# Reading a minibinder interface on a DUF995 protein

The target is a DUF995 domain-containing protein from Rhodobacterales. Its binding site combines a helix, neighboring strands and their flanking loops.

Target sequence: MAAILPTTIQAQATCAERSMVVEKLEGRYGEVFAGGGLQNSSSVFEVWFSEEKGTWTILMTRPNGMSCIMASGTNWHEAGPALKTPAGIKS

Starting minibinder, 93 residues: SLKDLLLSVIKYMKANAAKFLEGSPDNVRAALAAFDALQSTLENNPNLSMEELDNIKHKLIFEMDFVAAAAKDKKETQKIVDEIIARVDKAAQ

All structures and binding effects here are model predictions, so experiments might show something different. Each variant is made from the running best, initially the starting design, and compared with it. Mutated residues always belong to the binder.

## Helix 2 and the middle of helix 3

Binder Ala30 rests against target Gln12 and Ala13. True or false: tyrosine in place of Ala30 would favor binding?

Prediction: False; it is expected to disfavor binding. Tyrosine touches the same residues, suggesting that the ring adds bulk without finding a pocket.

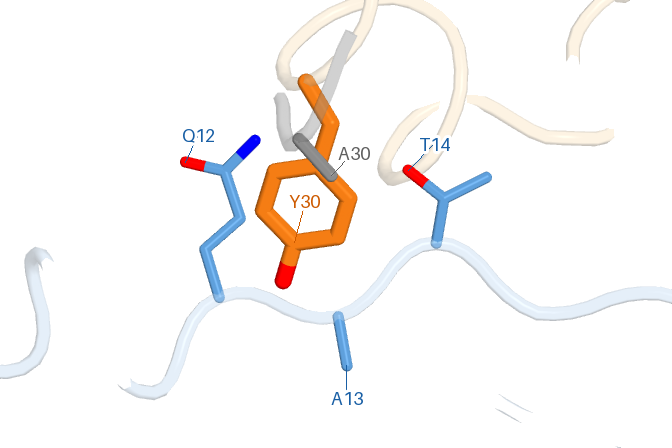
Tyrosine (new, orange) in place of Ala30 (old, gray), beside target Gln12, Ala13 and Thr14 (blue). Dashes in these pictures mark polar contacts in a single prediction; the text follows the consensus of the predictions, so the two can differ.

Binder Phe62 contacts target Tyr29, Ile69 and Ser72, while binder Phe66 covers target Val21, Lys24, Leu25 and Ile69. Is the interaction likely to be reinforced by valine in place of Phe62, glycine in place of Phe66 and threonine in place of Ala30?

Prediction: No, likely undermined. Threonine and valine keep their predecessors' partners, but glycine only grazes target Thr14. Uncovering the hydrophobic patch is a plausible cause, though no mutation is isolated.

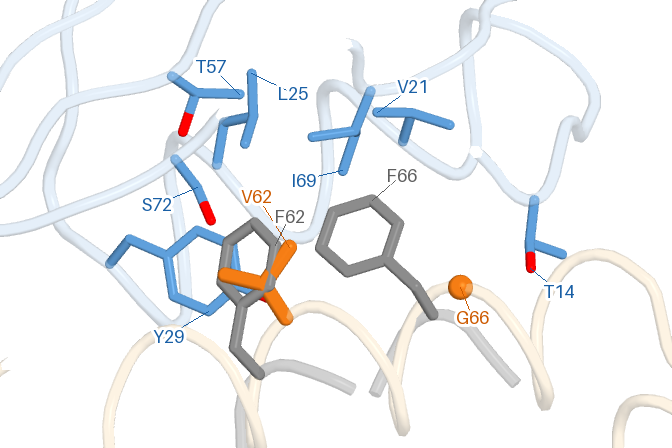
Valine in place of Phe62 and glycine in place of Phe66, with target Val21, Tyr29 and Ile69.

Binder Asp65 lies against target Lys24, forms a salt bridge with Arg28 and hydrogen-bonds to Tyr29. Is a variant with threonine in place of Asp65 and alanine in place of Phe66 worth pursuing?

Prediction: No, its computed binding is far worse. No reliable pose emerges, but removing a charge and a large nonpolar surface together could explain the loss.

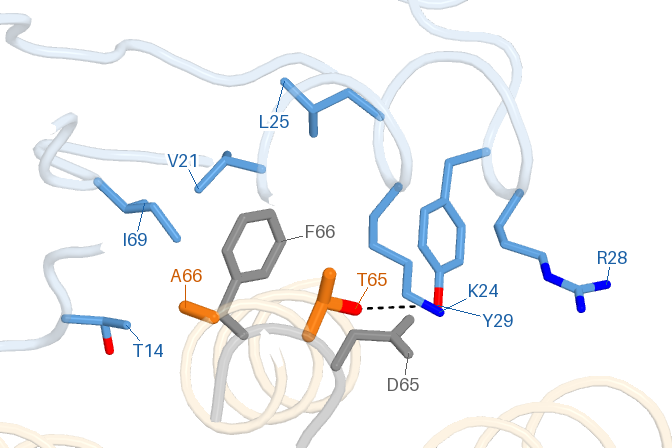
Threonine in place of Asp65 and alanine in place of Phe66, with target Val21, Arg28 and Tyr29.

## The flanks on helices 4 and 2

Binder Gln78 hydrogen-bonds to target Lys24, and binder Ile85 leans on target Arg28. True or false: arginine in place of Gln78 with phenylalanine in place of Ile85 would favor binding?

Prediction: False; modelled binding is strongly disfavored. The binder's placement is uncertain. Arginine may be repelled by these positive target residues, and the ring may fit poorly.

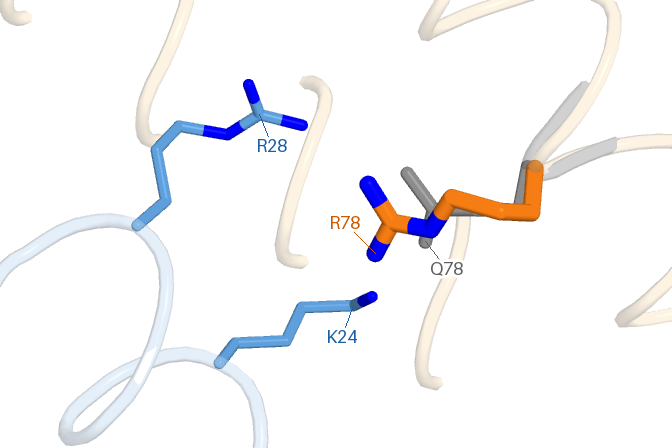
Arginine in place of Gln78, overlaid on the earlier design's pose near target Lys24 and Arg28.

Binder Asn27 touches target Thr14 and hydrogen-bonds to the backbone of target Cys15, while binder Asp26 has no stable partner. Would leucine in place of Asp26 and valine in place of Asn27 reinforce the interaction?

Prediction: No, it is likely to be greatly undermined. Neither new residue holds a target contact. Valine's side chain cannot replace the amide's hydrogen bond, which probably contributes.

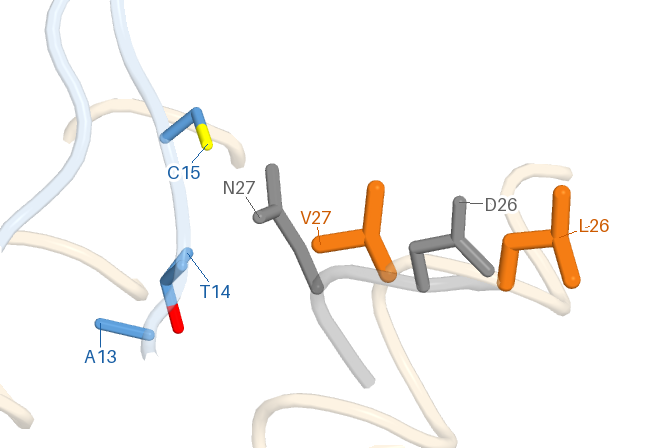
Leucine in place of Asp26 and valine in place of Asn27, with target Thr14 and Cys15.

Is methionine in place of Ile85, which sits against target Arg28, worth pursuing?

Prediction: No, it is predicted to bind worse. Methionine still meets Arg28, while binder Asn27 loses its packing against target Thr14. A more flexible chain may support the interface less firmly.

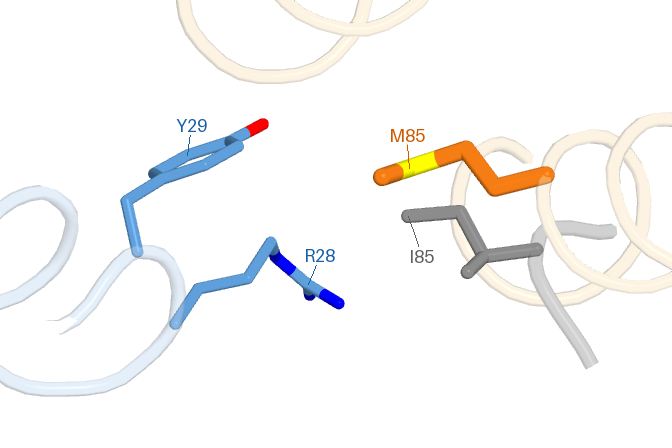
Methionine in place of Ile85, near target Arg28 and Tyr29.

## Around the target helix and its neighboring loop

Binder Ile61 only brushes target Arg28 and Tyr29. True or false: threonine in place of Ile61 would favor binding?

Prediction: True; computed binding improves, and this becomes the running best. Thr61 rests on Tyr29 and hydrogen-bonds to it through the binder backbone. Binder Glu51, Asn55 and His58 gain contacts with target Asn75, Thr74 and Gly73, respectively, while binder Phe66 leaves target Lys24 and Leu25. The smaller side chain may let helix 3 settle differently.

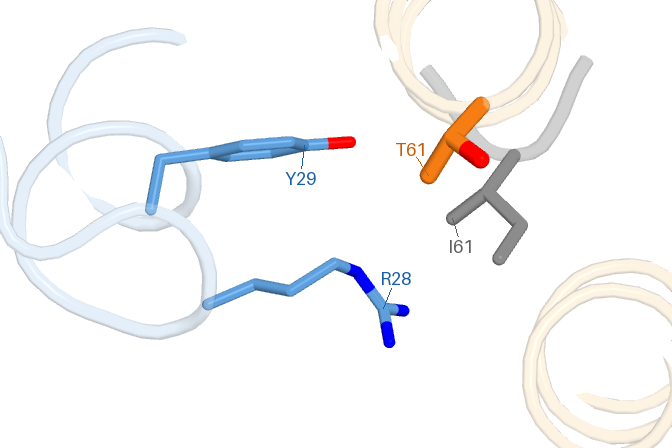
Threonine in place of Ile61, beside target Arg28 and Tyr29.

Binder Thr61 now engages target Tyr29, and binder Lys74 touches target Met20. Is the interaction likely to be reinforced by tyrosine in place of Thr61 and isoleucine in place of Lys74?

Prediction: No, it is expected to be severely undermined. Ile74 still touches Met20. Tyr61 keeps the backbone hydrogen bond but loses the packing against Tyr29, perhaps because its ring prevents close seating.

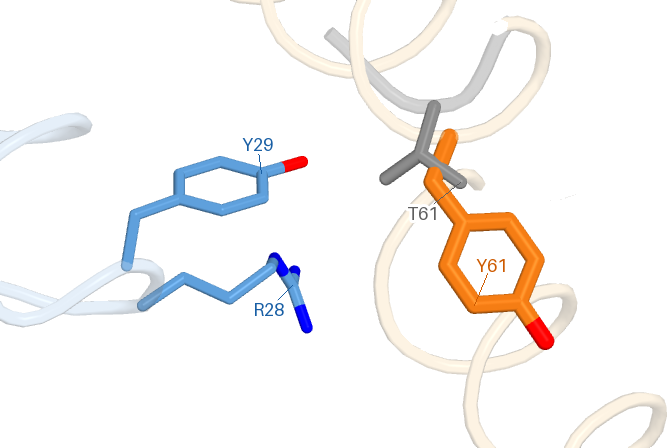
Tyrosine in place of Thr61, beside target Arg28 and Tyr29.

Binder Phe66 now spans target Thr14, Cys15, Ala16, Val21, Cys68 and Ile69, and binder Ala69 meets target Met20. Is a variant with leucine in place of Phe66 and serine in place of Ala69 worth pursuing?

Prediction: Yes, it is predicted to bind better, and both mutations join Thr61 in the running best. Leucine retains Thr14 and Ile69 as partners, and serine retains Met20. These contacts do not explain the gain.

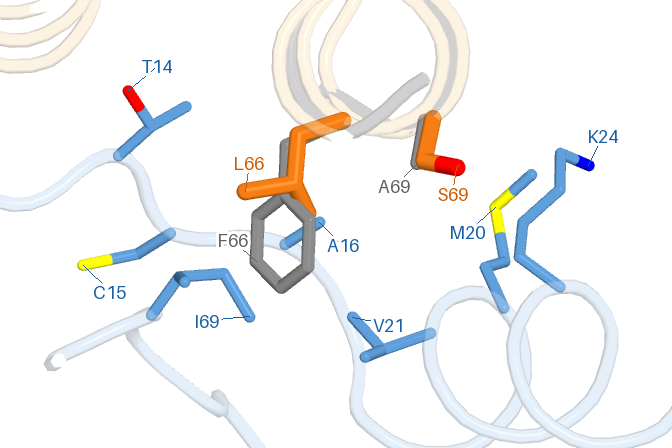
Leucine in place of Phe66 and serine in place of Ala69, with target Thr14, Met20 and Ile69.

Binder Ala30 nestles against target Gln12, Ala13 and Thr14. True or false: glutamate in place of Ala30 would favor binding?

Prediction: False; predicted binding falls sharply. Glutamate merely skims the loop, and binder Asn55 loses its hydrogen bond to target Thr74. Together with the tyrosine result, this suggests that the position suits a small side chain.

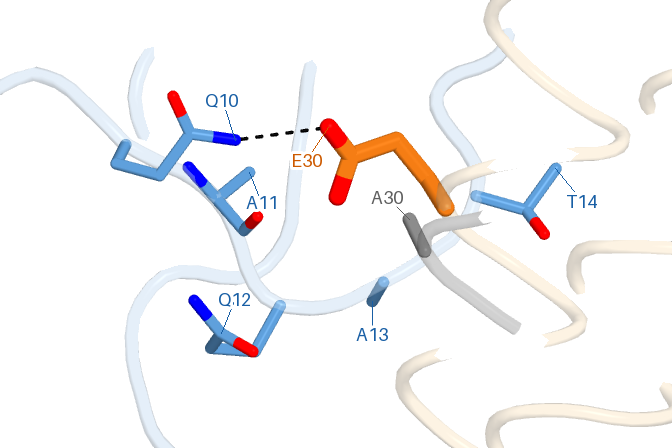
Glutamate in place of Ala30, along target Gln10 through Thr14.

Binder Phe62 contacts target Leu25, Tyr29, Thr57 and Ile69, binder Leu66 meets target Thr14 and Ile69, and binder Ser69 touches target Met20. Would tyrosine in place of Phe62, glutamate in place of Leu66 and alanine in place of Ser69 reinforce the interaction?

Prediction: No, it is likely to be greatly undermined. No dependable pose is available, though burying a carboxylate and a hydroxyl against nonpolar residues would probably be costly.

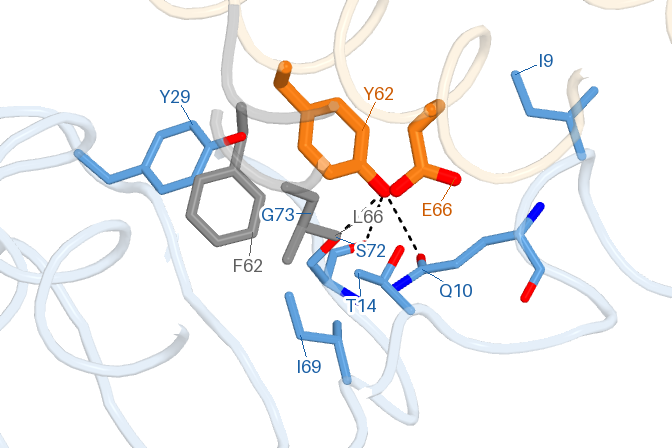
Tyrosine in place of Phe62 and glutamate in place of Leu66, with target Thr14, Tyr29 and Ile69.

Is tyrosine in place of Ser69, next to target Met20, worth pursuing?

Prediction: No, modelled binding is far worse. Tyrosine contacts target Met20, Val21 and Lys24 and hydrogen-bonds to the target backbone, but binder Gln78 loses its bond to Lys24. The rigid ring may crowd this helix despite the added contacts.

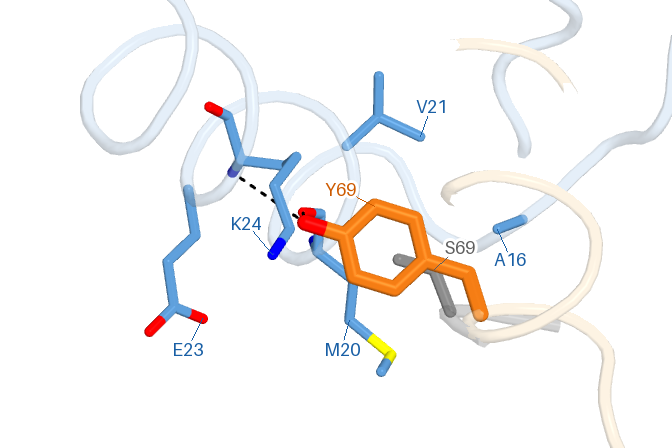
Tyrosine in place of Ser69, beside target Met20, Val21 and Lys24.

## Polar edges and the central patch

Binder Asn27 and Glu63 hydrogen-bond to target Cys15 and Thr14, respectively, and binder Leu66 touches target Thr14 and Ile69. True or false: glutamine in place of Asn27, aspartate in place of Glu63 and phenylalanine in place of Leu66 would favor binding?

Prediction: False; binding is expected to be strongly disfavored. Glutamine keeps the Cys15 bond and phenylalanine broadens the packing, but aspartate has no steady partner. It may be too short to reach Thr14, although its effect is not isolated.

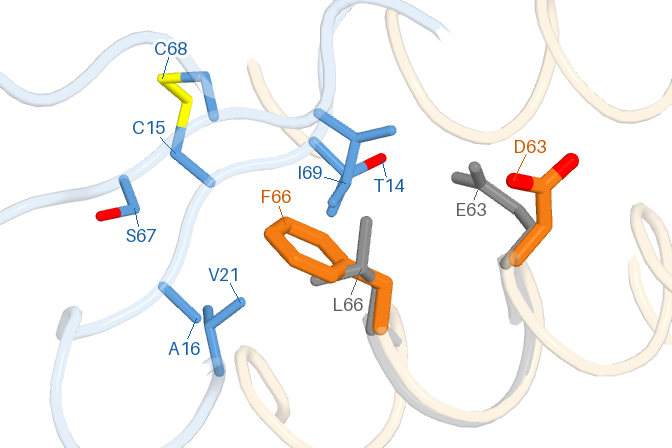
Aspartate in place of Glu63 and phenylalanine in place of Leu66, with target Thr14, Val21 and Ile69.

Binder Glu51 makes only glancing contact with target Asn75 in the running best. Is the interaction likely to be reinforced by leucine in place of Glu51?

Prediction: No, likely left as is, so Glu51 stays. Leucine also just brushes Asn75, suggesting that this edge position contributes little.

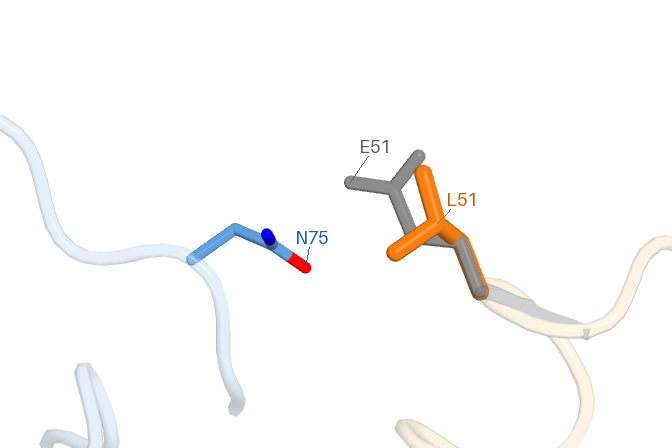
Leucine in place of Glu51, near target Asn75.

Binder Phe62 and Leu66 share target Ile69, while binder Ser69 meets target Met20. Is a variant with valine in place of Phe62, phenylalanine in place of Leu66 and methionine in place of Ser69 worth pursuing?

Prediction: Yes, computed binding is better, and it becomes the running best. Valine contacts target Tyr29, Ile69 and Ser72, phenylalanine covers target Thr14, Val21 and Ile69, and methionine lies along target Met20, Val21 and Lys24. Binder Asp65 gains a salt bridge to Lys24, and binder Lys59 bonds to the Ser72 backbone. Flexible methionine may fit where tyrosine crowds, but the gain belongs to the combination.

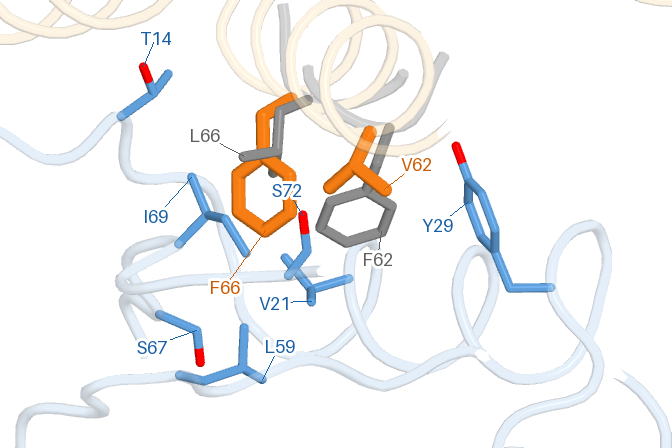
Valine in place of Phe62 and phenylalanine in place of Leu66, with target Val21, Tyr29 and Ile69.

Binder Asp65 now pairs with target Lys24 and Arg28 and hydrogen-bonds to target Tyr29. Binder Arg29 and Asp54 graze target Gln12 and Thr74, respectively. True or false: asparagine in place of Arg29, valine in place of Asp54 and leucine in place of Asp65 would favor binding?

Prediction: False; modelled binding is far weaker. Asparagine and valine remain peripheral. Leucine touches Arg28 and Tyr29 but forfeits the salt bridges and hydrogen bond, the likeliest source of the loss.

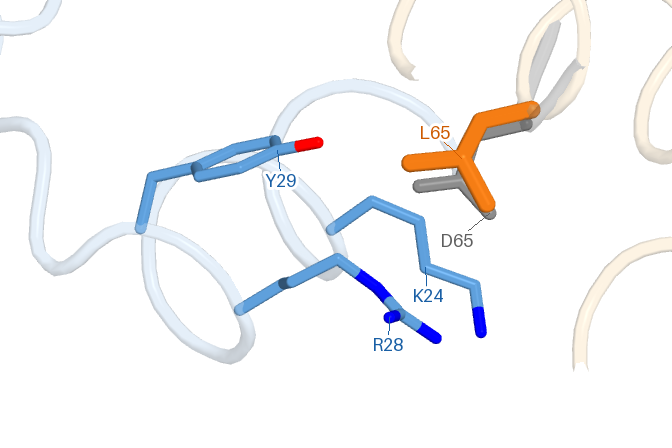
Leucine in place of Asp65, with target Lys24, Arg28 and Tyr29.

## The whole interface

The best design overall carries threonine in place of Ile61, valine in place of Phe62 and methionine in place of Ala69, with Phe66 restored. It is predicted to bind far better than the start, through a confidently modelled interface.

Final sequence: SLKDLLLSVIKYMKANAAKFLEGSPDNVRAALAAFDALQSTLENNPNLSMEELDNIKHKLTVEMDFVAMAAKDKKETQKIVDEIIARVDKAAQ

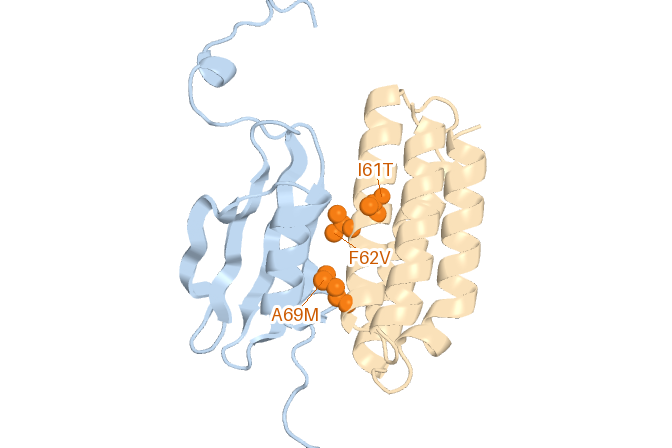
The final complex, with the target pale blue, the binder pale orange and side chains that differ from the start as orange spheres.

The predictions favor a nonpolar center on binder helix 3, with Val62, Phe66 and Met69 together covering target Met20, Val21, Tyr29 and Ile69. Phe62, Leu66 and Ser69 form a workable but lower-ranked alternative. Beside this center, compact Thr61 is the only mutation that improves predicted binding when made alone.

Around it, the predictions favor matched polar groups: binder Asp65 and Asp82 facing the target's positively charged helix, and binder Asn27, Glu63 and Gln78 supplying hydrogen bonds. On the binder's flanks, they prefer small Ala30 and branched Ile85.

Single mutations argue against bulky or acidic residues at binder position 30, tyrosine at 69 and methionine at 85. Combined mutations suggest, less directly, avoiding a large ring at 61, a shorter acid at 63, tiny or charged residues at 66, a positive charge at 78, and loss of the amide at 27 or the carboxylate at 65.